A minibinder for a Cenarchaeum transcription factor

The starting design was a 75-residue minibinder modelled against a transcription factor, or possibly one domain of it, from an unclassified Cenarchaeum.

Target: MSITSRVTILLNLNEGVADMLYKSLGPDNVKIPSDMDIKMNVTNDVLCIMVSSSNNPSRVTHTVDEILSHAQMILDVTQT

Starting design: PPIRLPDLGFRVERRPLADGRVLVILAIGRDGDRPLTHRQIVNVKDEPQTVRAVIELDPNDPDMKIAQDLTVTPN

Structure prediction before any mutation:
């Protein structure tokens, strides 16, 4: 029996906010554990973040919380 | 109003049951101080089973959500 975990975050943020978050959260600005895969893209103002691991579902959860905390701080500064 | 992203505090547990089924427990999000949990029993026999928990950030926009998929694959 094997188990994979994937968290998908979708944020529809118009007026360029999705692009701004994408650039601010980019791979260089997020600490990525070696056993995880993190992918980000923006399409039609929707920021999509996917975090997955085949070995460590709890680490996926922790990483998602860190990403959301960082994203919230950026959103707070930009006056949504 | 400002967009408010949740503190997820995810917890993922798998508990085999005596009859061979698997209890999957997903804790996703909070209601005040109480963690929100999703509990599902799956029978993984011949094909993969996926347990999904979703937080809708805007009920009128399917592109405003956070979803966790836990896929259990048989041997």
């Amino acid at each position: 029996m094997s188990i994979t975990s994937r968290v998908t975050i979708l944020l529809n943020l118009n007026e360029g906010v999705a692009d701004m978050l994408y650039k601010s959260l980019g791979p260089d600005n997020v600490k990525i554990p070696s056993d995880m895969d993190i992918k980000m893209n923006v399409t039609n103002d929707v920021l999509c973040i996917m975090v997955s691991s085949s070995n460590n579902p709890s680490r996926v959860t922790h990483t998602v919380d860190e990403i959301l905390s960082h994203a919230q701080m950026i959103l707070d500064v930009t006056q949504t | 109003p400002p967009i408010r992203l949740p503190d997820l505090g995810f917890r993922v547990e798998r508990r085999p049951l005596a009859d061979g089924r698997v209890l999957v427990i997903l804790a996703i999000g909070r209601d005040g101080d109480r963690p929100l949990t999703h509990r599902q029993i799956v029978n993984v026999k011949d094909e993969p089973q996926t347990v999904r928990a979703v937080i809708e950030l805007d009920p009128n926009d399917p592109d405003m959500k956070i979803a966790q998929d836990l896929t259990v694959t048989p041997n």

The binder's fifth strand and the loop leading into it ran alongside a target strand, pairing backbone to backbone with the target's Ser2, Thr4, Arg6, Thr8, Leu10 and Asn12. The binder's N-terminal loop, from Ile3 to Val12, lay along a target helix, touching it from Pro57 to Leu75. All structures and effects on binding described here came from a structure prediction model, so they are plausible estimates and not measurements.

The first candidate carried Arg11Asp, at a binder loop position where arginine only grazed the target's Thr61. Compared with the start, it was expected to help, and it became the running best. Asp11 rested against the target's Ser58, while the binder's Leu8 shifted from target Leu68 to Thr61 and Val64, and the binder's Leu5 took up the contact with Leu68. The shorter side chain may have let the loop settle more comfortably along the helix.

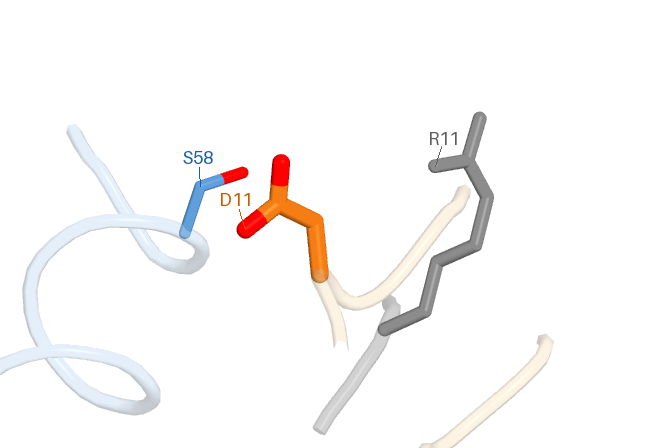
Arg11Asp beside the target's Ser58, with the old side chain in gray, the new one in orange and the target residue in blue. Throughout, dashed lines are the polar contacts of just the one model drawn; the text follows the consensus of the predictions, so the two can differ.

Leu8Phe replaced the loop leucine that now touched the target's Thr61 and Val64 and hydrogen-bonded through its backbone to Asp65. The mutation was expected to hurt. Phenylalanine kept those contacts and also pressed against target Val7, Asp65 and Leu68, but the binder's Asp11 came away from Ser58. Accommodating the ring may have displaced another part of the loop.

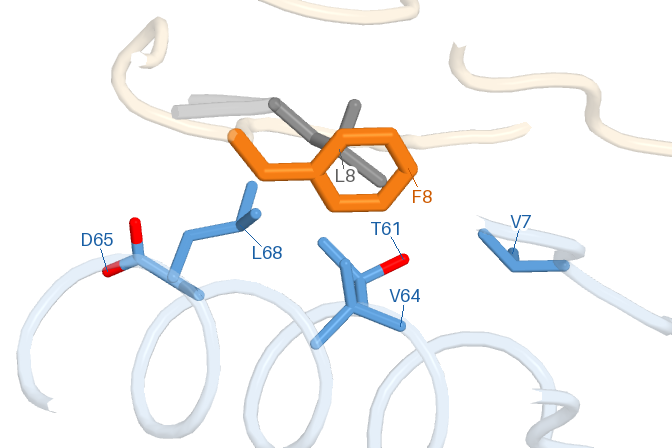
Leu8Phe with the target's Val7, Thr61, Val64, Asp65 and Leu68.

In the pairing strand, Thr71His changed a residue whose backbone bonded to the target's Thr4. This was predicted to weaken binding. The backbone bond survived, so the contacts offered no clear cause, although a beta-branched residue such as threonine generally suits a strand better than histidine does.

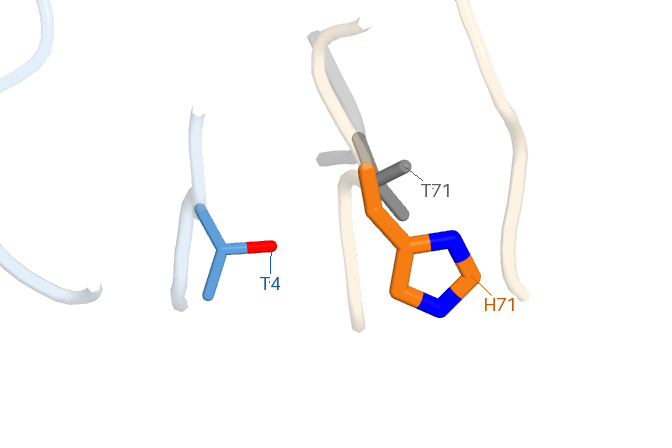
Thr71His opposite the target's Thr4.

Pro6Phe put an aromatic ring in place of a loop proline that lightly brushed the target's Leu68. It was expected to hurt. Phe6 lay against target Ser69 and Gln72, but the binder's Ile3 lost its hold on target Leu75 and Gln79, and the binder's Leu5 left Ala71. Proline's rigidity probably helped position the beginning of the loop.

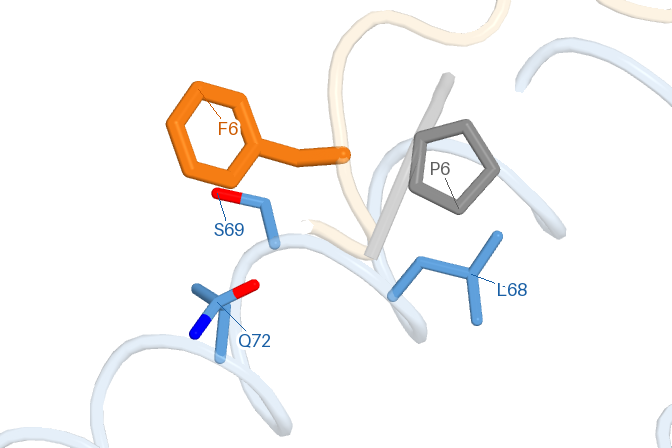
Pro6Phe with the target's Leu68, Ser69 and Gln72.

Ile3Leu altered a binder residue that leaned on the target's Leu75 and made backbone hydrogen bonds to Gln72 and Gln79. It was expected to make little difference, and isoleucine stayed. Leucine retained only the bond to Gln72, and the binder's Leu5 also lost Leu75, suggesting that these contacts near the loop's tip contributed little.

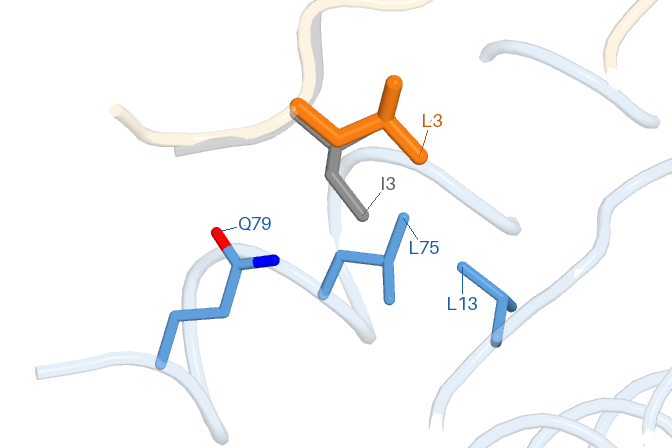
Ile3Leu with the target's Leu13, Leu75 and Gln79.

Asp69Pro fell in the middle of the binder's pairing strand, where aspartate bonded backbone to backbone with the target's Arg6. The expected harm was large. The complex could not be modelled with confidence, so no new contacts could be assigned. Proline lacks an amide hydrogen and fits poorly within a sheet, and it probably disrupted the pairing.

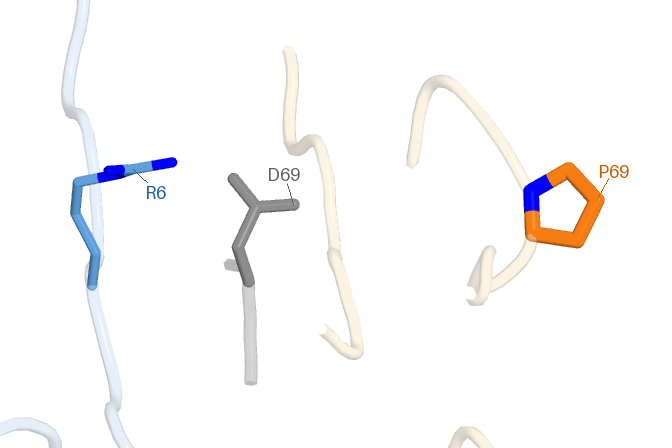
Asp69Pro laid onto the earlier design's pose, beside the target's Arg6.

Leu8Tyr returned to the leucine that lay on the target's Thr61 and Val64 and bonded to Asp65. This candidate was expected to bind less well than the running best. Tyrosine touched all of these and target Leu68, but the backbone bond to Asp65 disappeared, and the binder's Asp11 again left Ser58. Both aromatic replacements thus spread over more of the helix, apparently at a cost to the fit of the loop as a whole.

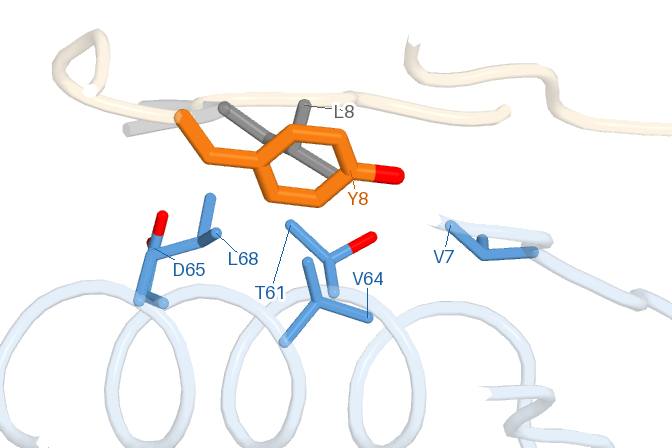
Leu8Tyr with the target's Val7, Thr61, Val64, Asp65 and Leu68.

Gly9Lys added a long, positive side chain where the binder's backbone hydrogen-bonded to the target's Asp65. It was expected to hurt. Despite the nearby negative charge, lysine found no lasting partner, and the binder's Leu8 slipped off target Thr61 and Val64. The close approach of the backbone seemed to depend on glycine's small size or flexibility.

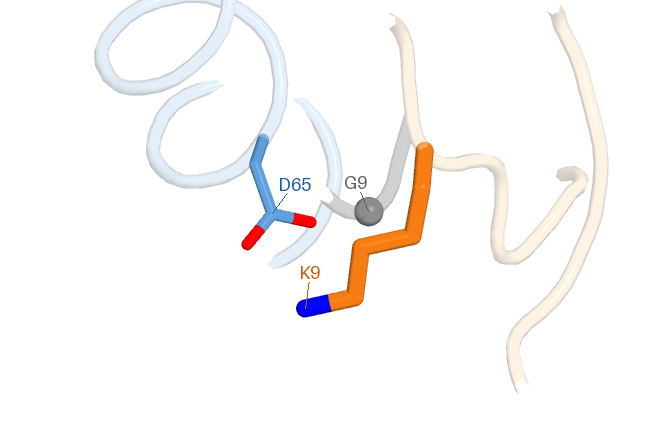
Gly9Lys near the target's Asp65.

Thr71Gln placed a longer polar side chain on the strand residue paired with the target's Thr4. Predicted binding declined. The pairing remained, and the only loss was a distant bond from the binder's Ile3 to target Gln79, hardly a sufficient explanation. As with histidine, giving up threonine's preference for strands may have mattered.

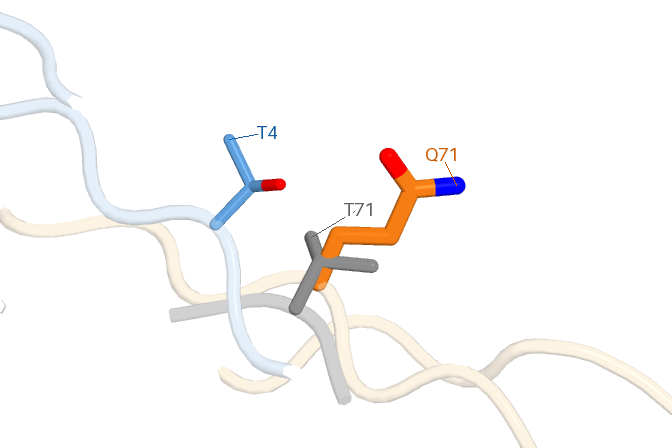
Thr71Gln opposite the target's Thr4.

Ile66Val shortened a strand side chain that touched both Ile9 in the target's strand and Leu68 in its helix. The trim was expected to hurt. Valine reached only Ile9, and the binder's loop rearranged, losing the bond from Gly9 to target Asp65. Isoleucine's extra carbon probably helped link the strand and helix parts of the interface.

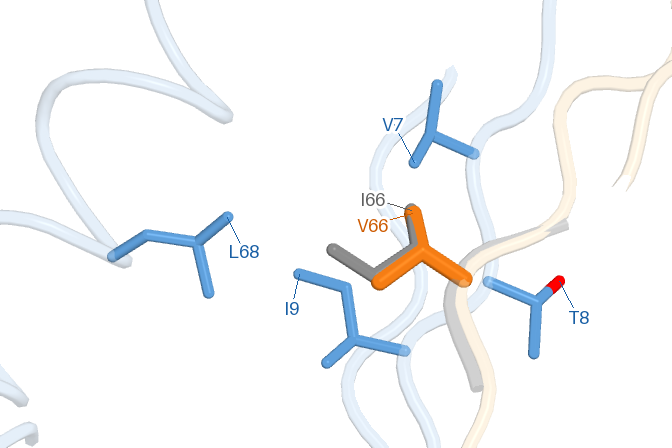
Ile66Val with the target's Val7, Thr8, Ile9 and Leu68.

Just ahead of the pairing strand, Asp63Pro replaced a residue that bonded to the backbone of the target's Asn12 and touched Val46. It was expected to hurt badly. Proline merely skimmed Asn12, and although the binder's Pro62 now met that residue, its Leu5 and Leu8 lost contacts with the helix. The likeliest cause was the broken backbone bond at this end of the pairing.

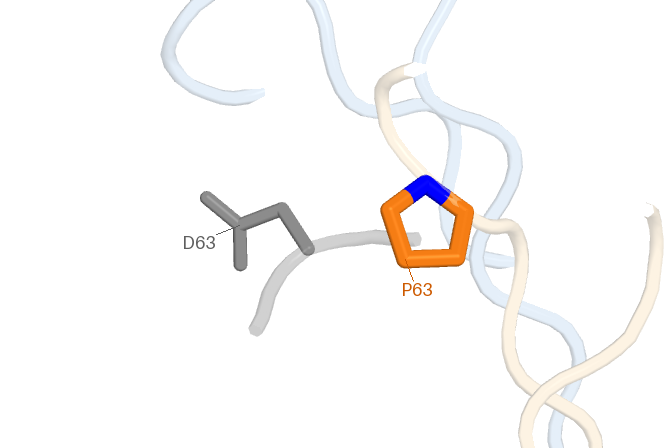
Asp63Pro with the old binder laid onto the new pose and no target residue close enough to be drawn.

Phe10Gly removed a loop side chain that, in the running best, made only glancing contact with the target's Thr61. The mutation was expected to help, and it joined Arg11Asp in the running best. Glycine itself scarcely touched target Thr61 and Asp65, but the binder's Asp11 gained a hydrogen bond to target His62, and the backbone of the binder's Val12 gained one to Ser58. A smaller, more flexible residue presumably let its neighbors draw closer to the helix.

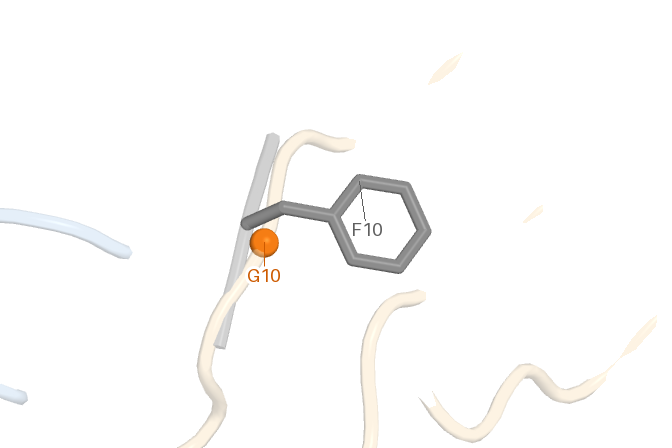
Phe10Gly, with no target residue near enough to be drawn.

Gln68Asp put a short, charged side chain at a strand position that rested on the target's Val7. A severe loss of binding was expected, and no reliable arrangement of the complex emerged. Aspartate is a poor strand former, and burying its charge beside a valine would be costly; either could have contributed.

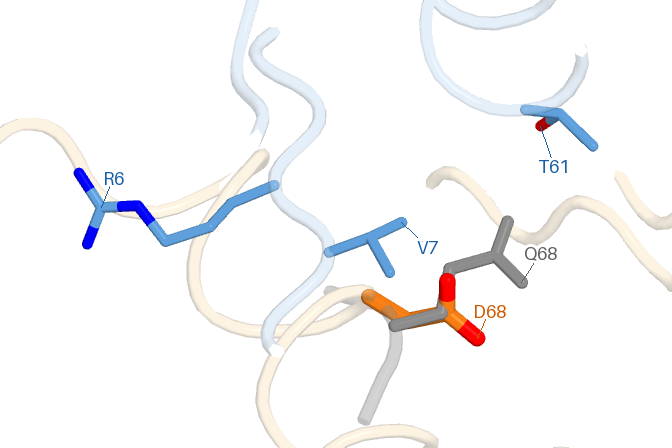
Gln68Asp laid onto the earlier design's pose, with the target's Arg6, Val7 and Thr61.

Thr73Trp enlarged a residue at the end of the binder's strand, whose backbone paired with the target's Ser2. The expected effect was about neutral, so threonine was retained. Tryptophan preserved the pairing and leaned on Ser2, while the binder's Leu70 lost target Ser5 and its Asn75 lost a bond to target Met1. The gain and losses may have cancelled.

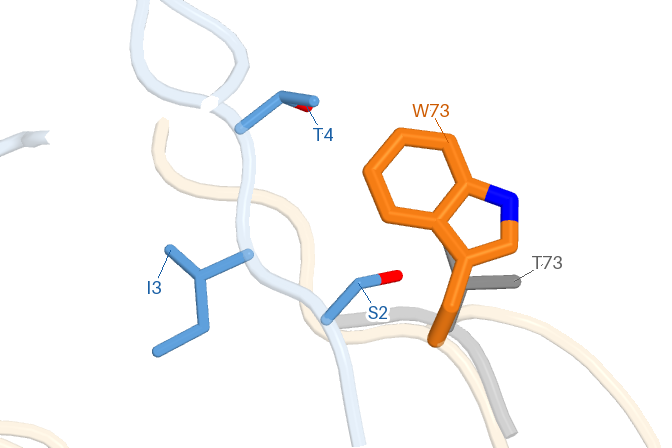
Thr73Trp with the target's Ser2, Ile3 and Thr4.

Gly9Pro stiffened the loop at the glycine whose backbone bonded to the target's Asp65. It was expected to hurt. Proline made no stable contact, and the bond from the binder's Asp11 to target His62 also vanished. Lysine and proline had both forfeited the bond to Asp65, which pointed to a need for glycine's unhindered backbone.

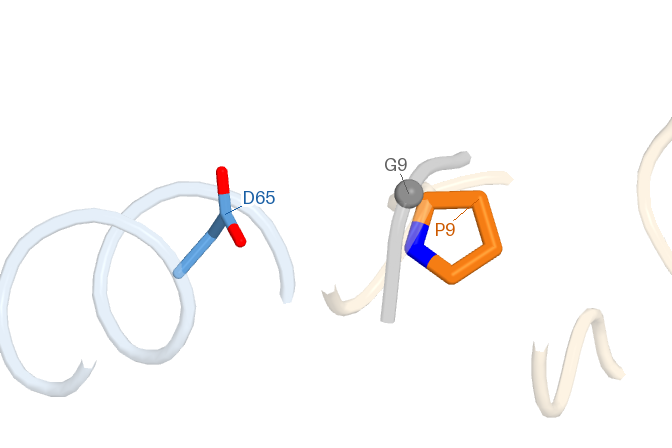
Gly9Pro near the target's Asp65.

In the binder's first strand, Arg14Val replaced an arginine lying against the target's Met1 and Ile3. This mutation was expected to help and was kept. Valine touched only Ile3, while the binder's Val22 and Leu70 lost contact with target Met1 and Ser5, respectively. The contacts did not explain the gain, though a compact, strand-favoring hydrophobic residue may have suited this nonpolar spot better than a long, charged one.

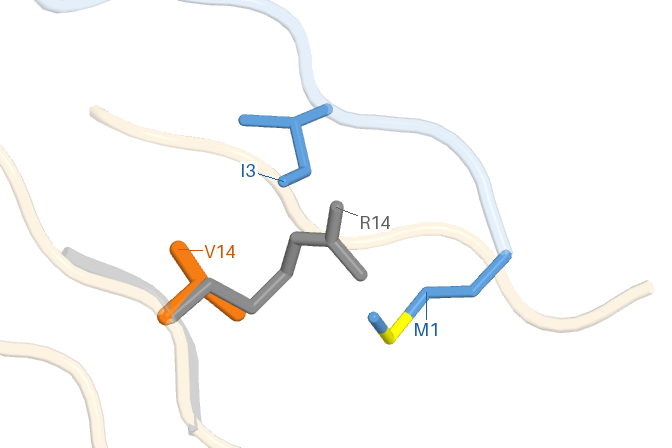
Arg14Val with the target's Met1 and Ile3.

The best candidate of the series combined Arg11Asp, Phe10Gly and Arg14Val. It was predicted to bind far better than the start, and its interface was modelled with confidence.

Final design: PPIRLPDLGGDVEVRPLADGRVLVILAIGRDGDRPLTHRQIVNVKDEPQTVRAVIELDPNDPDMKIAQDLTVTPN

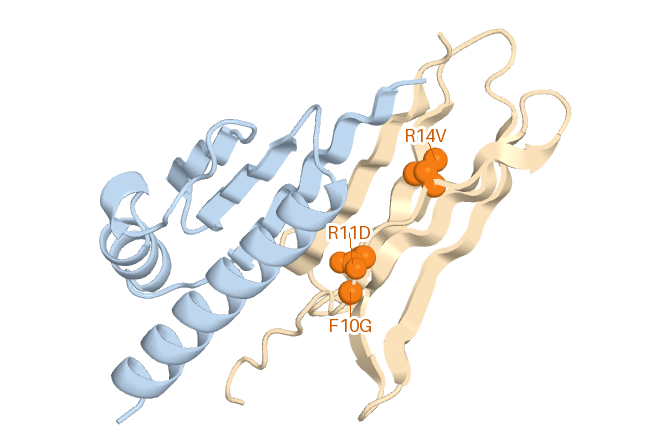
The whole final complex, with the target in pale blue, the binder in pale orange and the side chains that differ from the start as orange spheres.

Against this target, the predictions favored unbroken backbone pairing from binder position 63 to 73, with proline especially to be avoided at 63 and 69. Along that strand they preferred isoleucine at 66, long enough to span the target's Ile9 and Leu68, neutral glutamine over aspartate at 68 beside target Val7, and threonine over histidine or glutamine at 71. Position 73 tolerated bulk, and at 14 a small hydrophobic side chain suited the target's Ile3.

Along the target helix, the predictions favored a binder loop able to lie close: proline at 6, leucine in preference to an aromatic ring at 8, glycine at 9 for the bond to target Asp65, glycine at 10, and aspartate at 11 facing target Ser58 and His62. Either isoleucine or leucine served at 3. Large rings at 6, 8 and 10 were best avoided, since even those that added contacts of their own did so while other loop residues lost theirs.